# Fitting a nanobody to a MafI family immunity protein

A site that mixes hydrocarbon side chains, charges and exposed backbone poses a problem of matching. A binder must cover the nonpolar surface while offering partners to the polar groups that it takes out of water. Here the target is a MafI family immunity protein from Acinetobacter, possibly a single domain of it, and the binder is a nanobody. Every structure and binding outcome described comes from a model that predicts structures, and none is measured.

Target sequence: MNNILIESISIEKLKKLLNENSAHDLDIFEDVNSLVFKLDSISLETDLYEVLVYVCKIDVLSVNNLKIAYYKTIFDMDYNIIDDFFVTLMD

Starting nanobody: EVQLVESGGGLVQPGRSLTLSCAASGFTSSPNVMGWYRQAPGKQRELVAAIAGGNTVYADSVKGRFTISRDNAKNSIYLQMNSLRPEDTALYYCAAVDRRSLEEYWGQGTQVTVSS

Here is the predicted structure of the unmutated complex.
Amino acid sequence: MNNILIESISIEKLKKLLNENSAHDLDIFEDVNSLVFKLDSISLETDLYEVLVYVCKIDVLSVNNLKIAYYKTIFDMDYNIIDDFFVTLMD
Amino acid sequence: EVQLVESGGGLVQPGRSLTLSCAASGFTSSPNVMGWYRQAPGKQRELVAAIAGGNTVYADSVKGRFTISRDNAKNSIYLQMNSLRPEDTALYYCAAVDRRSLEEYWGQGTQVTVSS
């Protein structure tokens, strides 16, 4: 499922989070300015929040195209943003 | 049929203001996610501002100068553009997302030119 506006909103929220936090606090040991953001998916999920939600997942890639983190924005059916998560992949 | 119609573009001097409008029609339910994109010649289309439910989002290049707003009764959004700069010159597009399908609709665009 493809949606440029939802992707753009999620990416701007991710940029804000990275700008407001130190890379060390997020367990990011690469230059934040070199990171690439790529939409992984927008999916409809039923059980996580006891209501139907859209989950927009943005992958965070290193310059070597290695996934080092991901970011999720959770939208309710009225497209209010009800949650978000930044998850650093451990190596 | 779904339509998005932008208006309010024009030629203005640097430092001046413009207000863009976008009217949405033909949606079964009023869209709750709408936004403004712009595209300058030779550049990729970029997000300017968006409203998703009660949340607003702005590109860094326009924060503090541009304000997005919505009139739910008219299914319309507006972009107040203050302190305009030559680099704001672009074709400005309105976009909206269908509540149920995540299908995205676009207007034809309105030109904003900021020049001395």
């Amino acid at each position: 499922m493809n949606n440029i506006l939802i992707e753009s909103i999620s990416i701007e929220k991710l940029k804000k989070l990275l700008n407001e936090n130190s890379a060390h606090d997020l367990d990011i040991f690469e230059d934040v300015n070199s990171l690439v953001f790529k939409l992984d998916s927008i999916s409809l999920e039923t059980d996580l929040y006891e209501v139907l939600v859209y989950v927009c997942k943005i992958d965070v890639l290193s310059v070597n195209n290695l996934k080092i983190a991901y970011y999720k924005t959770i939208f309710d059916m009225d497209y209010n943003i009800i949650d978000d998560f930044f998850v650093t992949l451990m190596d | 049929e779904v339509q998005l119609v932008e208006s309010g573009g024009g030629l203005v001097q640097p430092g001046r203001s413009l207000t863009l409008s976008c009217a949405a029609s033909g949606f079964t339910s009023s869209p709750n996610v709408m936004g403004w994109y712009r595209q300058a010649p030779g550049k990729q289309r970029e997000l300017v501002a968006a409203i998703a439910g009660g949340n607003t989002v702005y590109a860094d290049s326009v924060k503090g100068r541009f304000t997005i707003s919505r009139d739910n009764a008219k299914n319309s959004i507006y972009l107040q553009m203050n302190s305009l700069r030559p680099e704001d010159t672009a074709l400005y597009y309105c976009a909206a997302v269908d509540r149920r399908s995540l299908e995205e609709y676009w207007g034809q665009g309105t030109q904003v030119t900021v020049s001395s």

Numbering is sequential along each chain and follows no antibody scheme. The site joins a target helix bearing I4, L5, I6, S8, I9 and E12 to a target loop running from M77 to I81. At the start, the nanobody's framework lies against the helix, and its three binding loops, CDR1 to CDR3, reach both features. Each candidate carries mutations made in the working design, the best nanobody so far.

## 1. Position 57

The first candidate changes V to I at position 57, and predicted binding is improved. In CDR2, valine rests against target E12, whereas isoleucine also reaches target I9. The extra carbon plausibly extends nonpolar contact along the helix, although binder N32 stops packing against target D78. This becomes the working design.

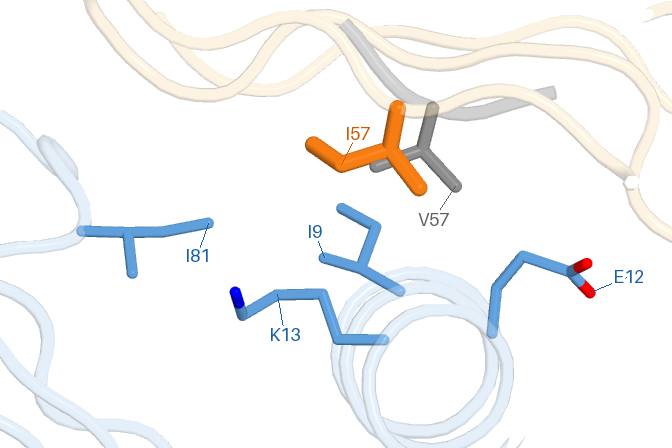
V (gray) to I (orange) at position 57, with target I9, E12, K13 and I81 in blue. Each close-up shows one of several predicted models, with close polar atoms joined by dashes; a bond that most other predictions lack is treated as absent in the text.

## 2. Position 55

With N to I at position 55, predicted binding is reduced. Isoleucine still touches target I81 but cannot reproduce this CDR2 asparagine's hydrogen bond to its backbone. Binder G54 also loses its bond to target N80, and binder I57 its contact with target I9. These losses may act together. Asparagine stays.

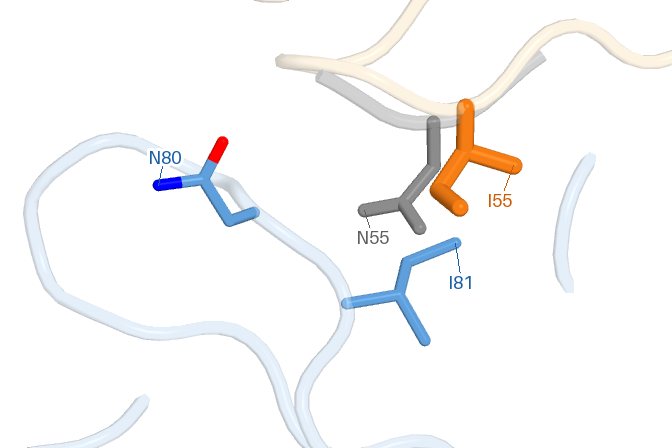
N to I at position 55, beside target N80 and I81.

## 3. Positions 55 and 96

Combining N to V at position 55 with A to F at position 96 greatly reduces predicted binding. Valine cannot bond to the backbone of target I81, and phenylalanine adds a ring where a CDR3 alanine only grazes target L5. The model finds no reliable arrangement for the complex, so the new contacts are unknown. Neither mutation is kept.

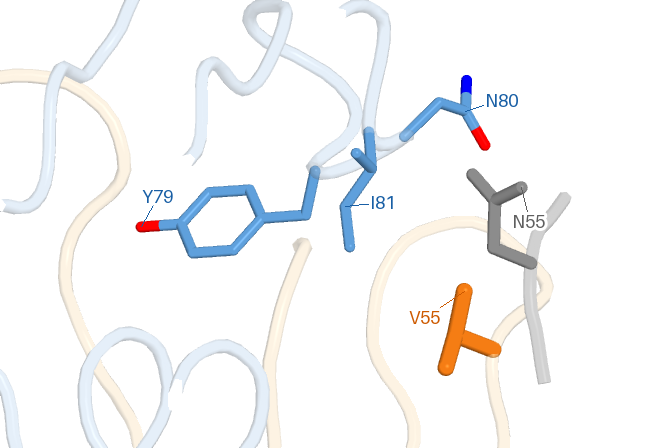
N to V at position 55, near target Y79, N80 and I81.

## 4. Positions 32 and 58

This candidate carries N to D at position 32 and Y to F at position 58, and predicted binding is sharply reduced. Binder N32, in CDR1, hydrogen-bonds to the backbone of target D78, whose acidic side chain might repel an aspartate. Binder Y58 merely brushes target E12. Without a dependable structure the cause remains open, and both mutations are dropped.

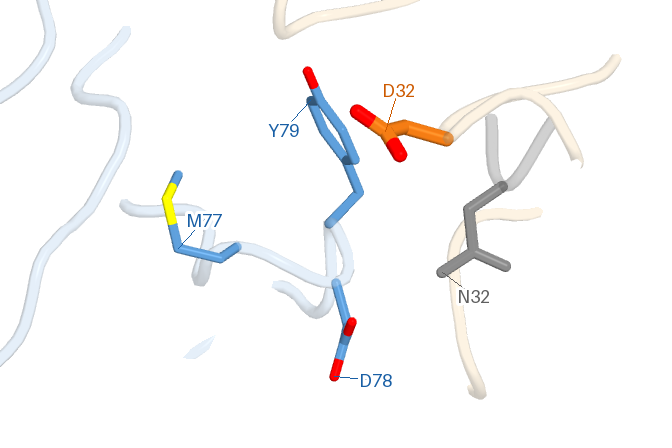
N to D at position 32, overlaid on the earlier design's pose with target M77, D78 and Y79.

## 5. Positions 33 and 59

When V to K at position 33 accompanies A to G at position 59, predicted binding is greatly reduced. The CDR1 valine sits among target L5, I6 and Y79, where burying a charge should be costly. Binder A59 hardly meets target E12, though glycine could loosen CDR2. The candidate's placement is too uncertain to test either idea, and it is set aside.

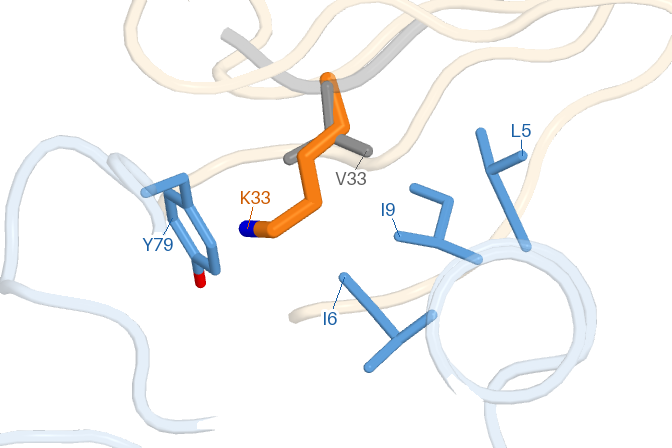
V to K at position 33, superimposed on the earlier pose among target L5, I6, I9 and Y79.

## 6. Positions 53 and 97

G to H at position 53, together with V to Y at position 97, leaves predicted binding much reduced. Binder G53 in CDR2 bonds backbone to backbone with target Y79, while V97 in CDR3 contacts target L5. Either new ring could crowd a close approach, but no trustworthy complex emerges to show it. The working design stands.

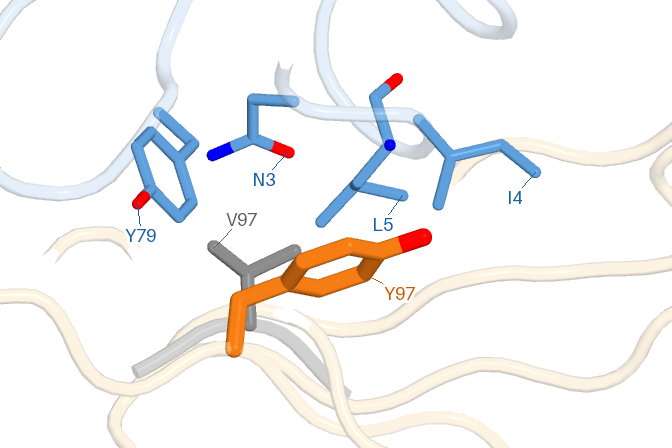
V to Y at position 97, with target N3, I4, L5 and Y79.

## 7. Positions 58 and 95

The mutations are Y to G at position 58 and A to L at position 95, and predicted binding is strongly reduced. The original residues only skim target E12 and L5, respectively, and the candidate cannot be placed with confidence. Contacts therefore do not explain the loss, which might arise within the nanobody's own fold. Both are discarded.

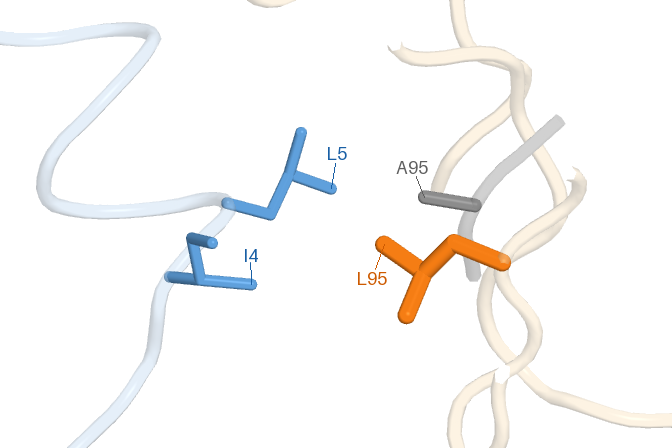
A to L at position 95, near target I4 and L5.

## 8. Positions 52 and 100

Changing A to V at position 52 and R to Y at position 100 greatly reduces predicted binding. Binder A52 lies at the fringe of target I9, F75, Y79 and N80, and binder R100 scarcely reaches target Y54. Such light contacts offer no clear explanation, and the new geometry is unresolved. The pair is left behind.

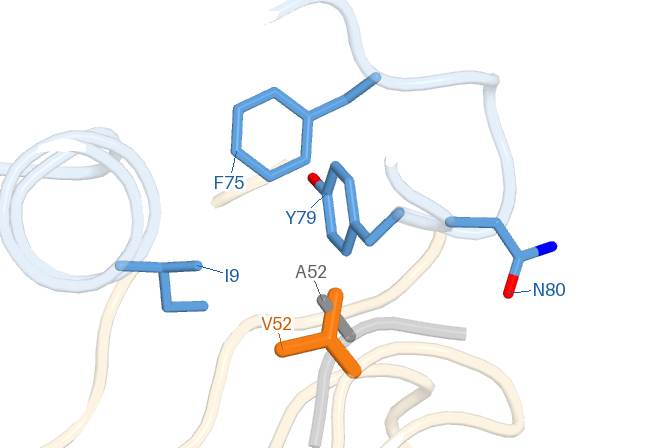
A to V at position 52, with target I9, F75, Y79 and N80.

## 9. Position 53

The single mutation G to M at position 53 leaves predicted binding greatly reduced. No convincing complex is found, but here the responsible mutation is clear. Glycine permits tight approaches and unusual backbone angles, either of which may be needed for its hydrogen bond to the backbone of target Y79. The histidine in candidate 6 may face the same difficulty. Glycine is retained.

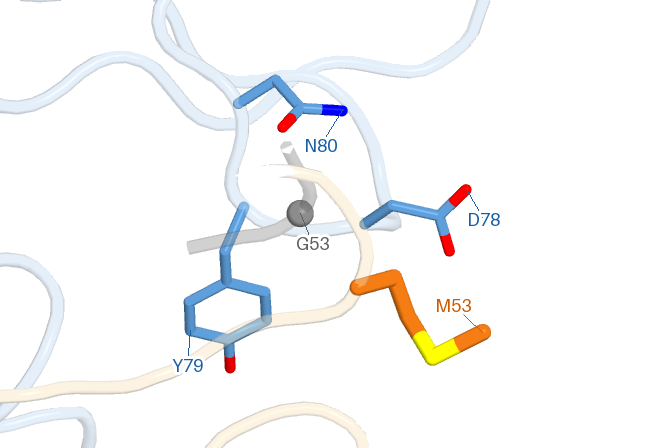
G to M at position 53, beside target D78, Y79 and N80.

## 10. Position 55

After N to T at position 55, predicted binding is essentially unchanged. Threonine keeps contact with target I81 but loses the bond to its backbone, and binder G54 loses its bond to target N80. Binder L102 gains contact with target I42. Because candidate 2 loses the same bonds, their absence alone seems insufficient to explain that earlier result. The working design keeps asparagine.

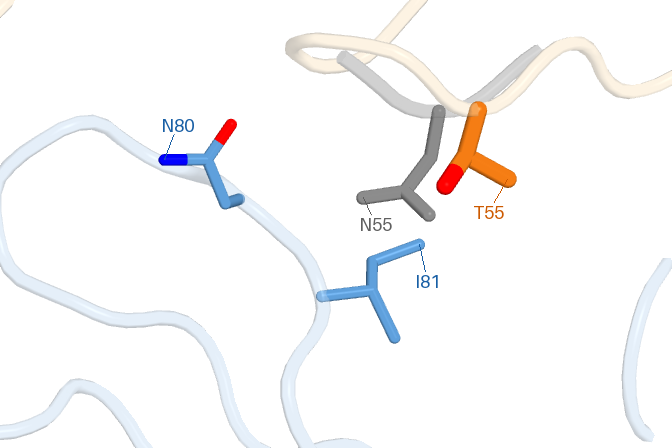
N to T at position 55, next to target N80 and I81.

## 11. Positions 55 and 57

Pairing N to F at position 55 with I to W at position 57 sharply reduces predicted binding. The original side chains meet target I81 on the loop and target I9 and E12 on the helix. Large aromatic rings may overfill this space, although the model leaves their contacts undetermined. Neither is carried forward.

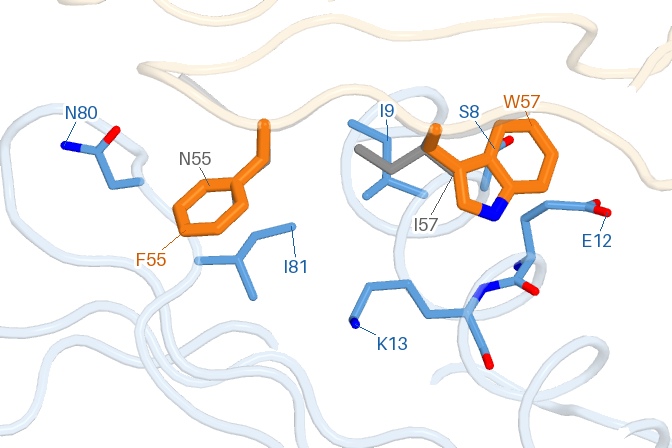
I to W at position 57 and N to F at position 55, laid onto the earlier pose near target I9, E12 and I81.

## 12. Positions 50 and 55

With A to R at position 50 and N to F at position 55, predicted binding is greatly reduced. The small CDR2 alanine lies against target I9, a setting that probably suits a long, charged arginine poorly. Phenylalanine also forfeits the bond to target I81, so the blame cannot be divided. The candidate has no well-defined binding mode and is dropped.

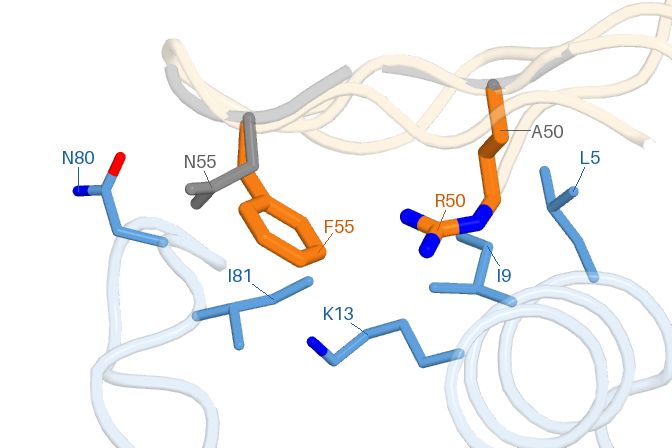
A to R at position 50 and N to F at position 55, overlaid on the earlier pose with target L5, I9 and I81.

## 13. Positions 55 and 104

N to Y at position 55 joins E to I at position 104, and predicted binding is strongly reduced. Binder E104 in CDR3 hydrogen-bonds to the backbone of target I4 and L5. The first turn of a helix exposes amide groups that suit a carboxylate, and isoleucine cannot satisfy them. That is a plausible cause, but the tyrosine is not tested alone and the complex is uncertain. Both are rejected.

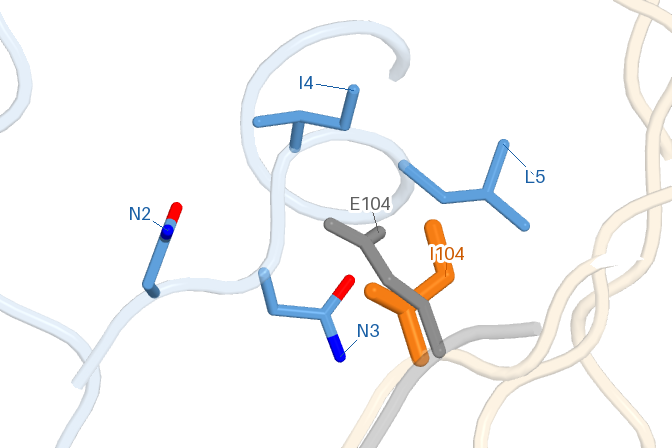
E to I at position 104, beside target N2, N3, I4 and L5.

## 14. Positions 99 and 102

With R to K at position 99 and L to Y at position 102, predicted binding is improved. In CDR3, lysine preserves the salt bridge to target D78 and lies against D78 and Y79, giving up a backbone hydrogen bond to the latter. Tyrosine retains leucine's contacts with target Y54 and Y79, adds target M1, and trades a backbone bond to target N3 for packing.

Elsewhere, binder N32, L47 and A52 gain packing against target D78, I9 and I81, respectively. Broader contact may outweigh the lost bonds, though neither mutation can take sole credit. Both enter the working design.

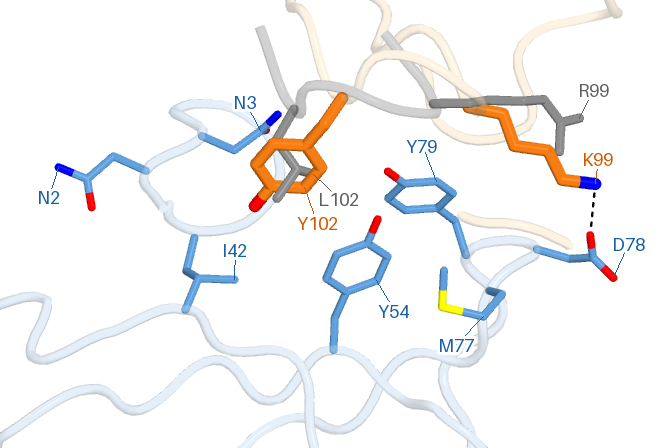
L to Y at position 102 and R to K at position 99, with target N3, Y54, D78 and Y79.

## 15. Positions 52 and 102

Introducing A to P at position 52 and Y to L at position 102 greatly reduces predicted binding. Binder A52 now contacts target I81, and binder Y102 spans target M1, N3, Y54 and Y79. The candidate finds no settled orientation. Since earlier designs accommodate leucine, distortion of CDR2 by proline is the likelier, though unproven, cause. Neither mutation is adopted.

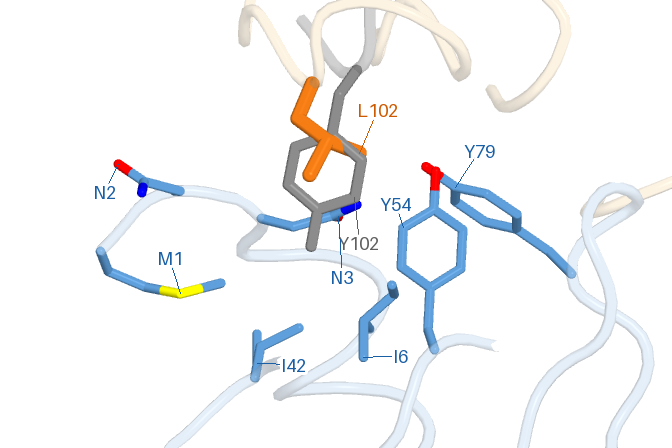
Y to L at position 102, among target M1, N3, Y54 and Y79.

## 16. Positions 32 and 57

For N to I at position 32 plus I to H at position 57, predicted binding is much reduced. The first removes a polar side chain where the binder bonds to the backbone of target D78. The second puts a polar ring where isoleucine covers target I9 and E12. Either mismatch could matter, but the modelled complex is too doubtful to say. The working design is retained.

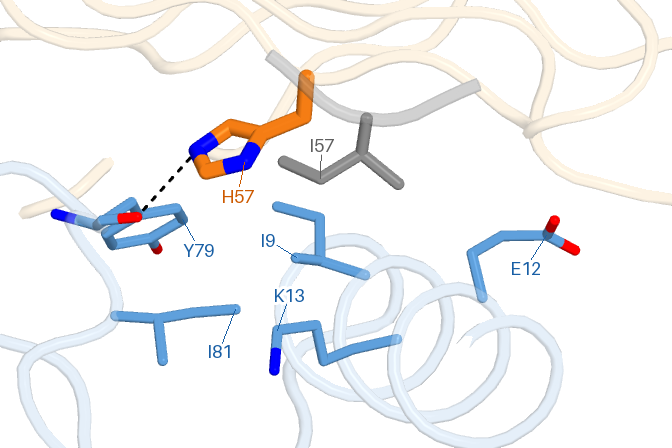
I to H at position 57, near target I9, E12, K13 and I81.

## 17. Positions 33 and 98

This candidate changes V to L at position 33 and D to E at position 98, and predicted binding is improved. Valine at this stage touches target L5 and Y79, and leucine reaches target I6 as well. Either acid at position 98 only grazes target Y79.

Binder G53 and K99 gain backbone hydrogen bonds to target Y79, and binder Y102 meets target I6, while binder N32 and V97 lose packing against target D78 and L5, respectively. Better filling of the nonpolar patch is a reasonable inference, although an indirect effect of glutamate cannot be excluded. Both mutations are carried forward.

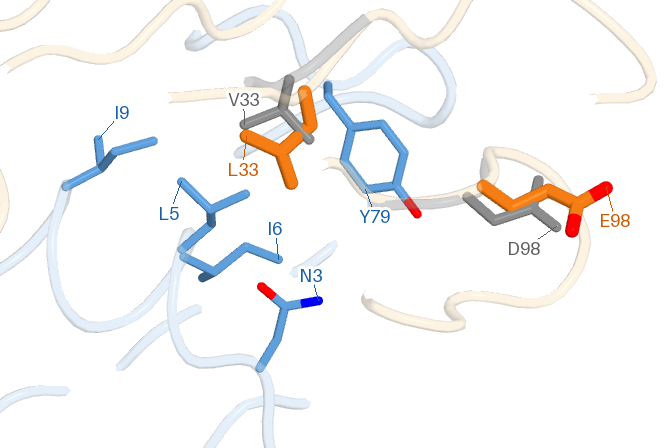
V to L at position 33 and D to E at position 98, with target L5, I6, I9 and Y79.

## 18. Positions 33 and 58

Combining L to E at position 33 with Y to R at position 58 sharply reduces predicted binding. No credible arrangement results. As in candidate 5, a charge replaces hydrocarbon facing target L5, I6 and Y79, suggesting that this patch disfavors either sign. However, binder Y58, despite its faint contact with target E12, is never replaced without a large loss and may also matter. The pair is dropped.

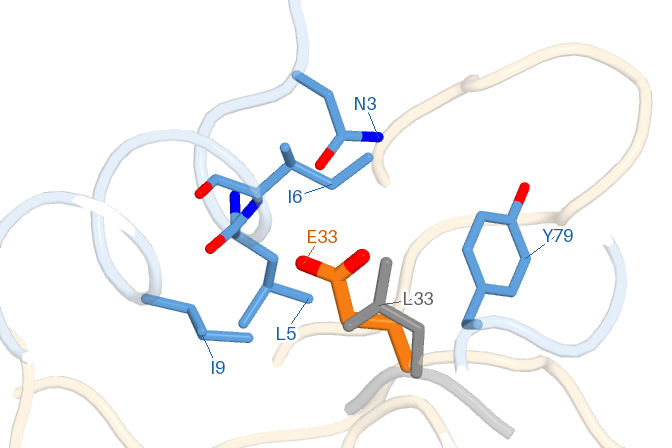
L to E at position 33, placed on the earlier pose among target L5, I6, I9 and Y79.

## 19. Positions 52 and 55

A to F at position 52 with N to S at position 55 leaves predicted binding about unchanged. Phenylalanine keeps alanine's contact with target I81 and adds target I9, while serine makes no lasting contact in place of asparagine's hold on I81. Binder I57 gains target K13 and K16, but binder N32 and K99 lose hydrogen bonds to target D78 and Y79, respectively. Gains and losses appear to cancel, and the working design stays as it is.

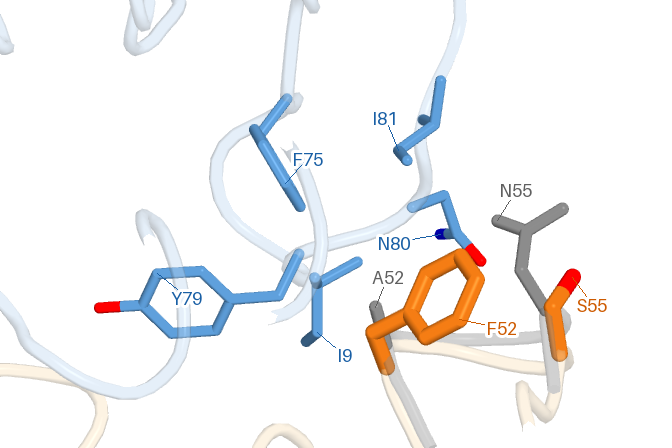
A to F at position 52 and N to S at position 55, with target I9, F75, N80 and I81.

## What the target asks of a binder

The best design is candidate 17, whose predicted binding is greatly improved over the start and whose interface is modelled with confidence. It carries V to L at position 33, V to I at position 57, D to E at position 98, R to K at position 99 and L to Y at position 102.

Final nanobody: EVQLVESGGGLVQPGRSLTLSCAASGFTSSPNLMGWYRQAPGKQRELVAAIAGGNTIYADSVKGRFTISRDNAKNSIYLQMNSLRPEDTALYYCAAVEKRSYEEYWGQGTQVTVSS

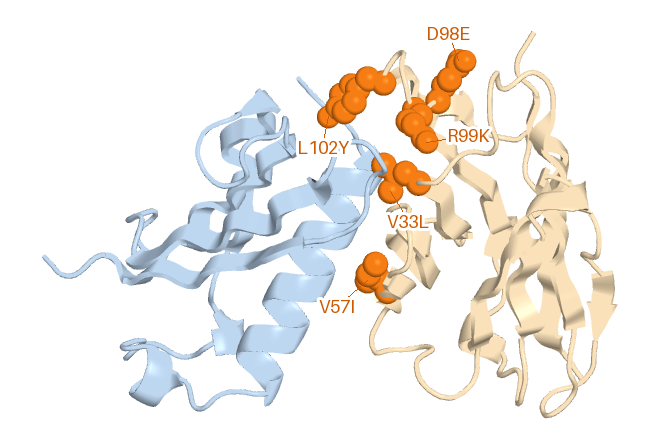
The final complex, with the target pale blue, the binder pale orange and side chains that differ from the start as orange spheres.

The predictions favor nonpolar cover for the target helix. Binder L33 meets target L5, I6 and Y79, while binder L47, A50 and I57 gather around target I9. The framework aromatics Y37 and W106 cover target I4, and binder Y102 extends the contact toward target M1 and Y54.

Around this surface, they favor well-placed polar partners: a carboxylate at binder position 104 for the start of the helix, a positive side chain at 99 for target D78, and asparagine at 32 for that residue's backbone. Glycine is preferred at binder position 53, against the backbone of target Y79. Position 55 accepts asparagine or threonine, and also serine when paired with phenylalanine at 52.

The clearest things to avoid in the binder are methionine at 53 and isoleucine at 55, each of which reduces predicted binding on its own. Charges at 33 or 50, aromatic rings at 55 or 57, proline at 52, and replacement of N32, Y58 or E104 also look unfavorable, though that evidence comes only from paired mutations.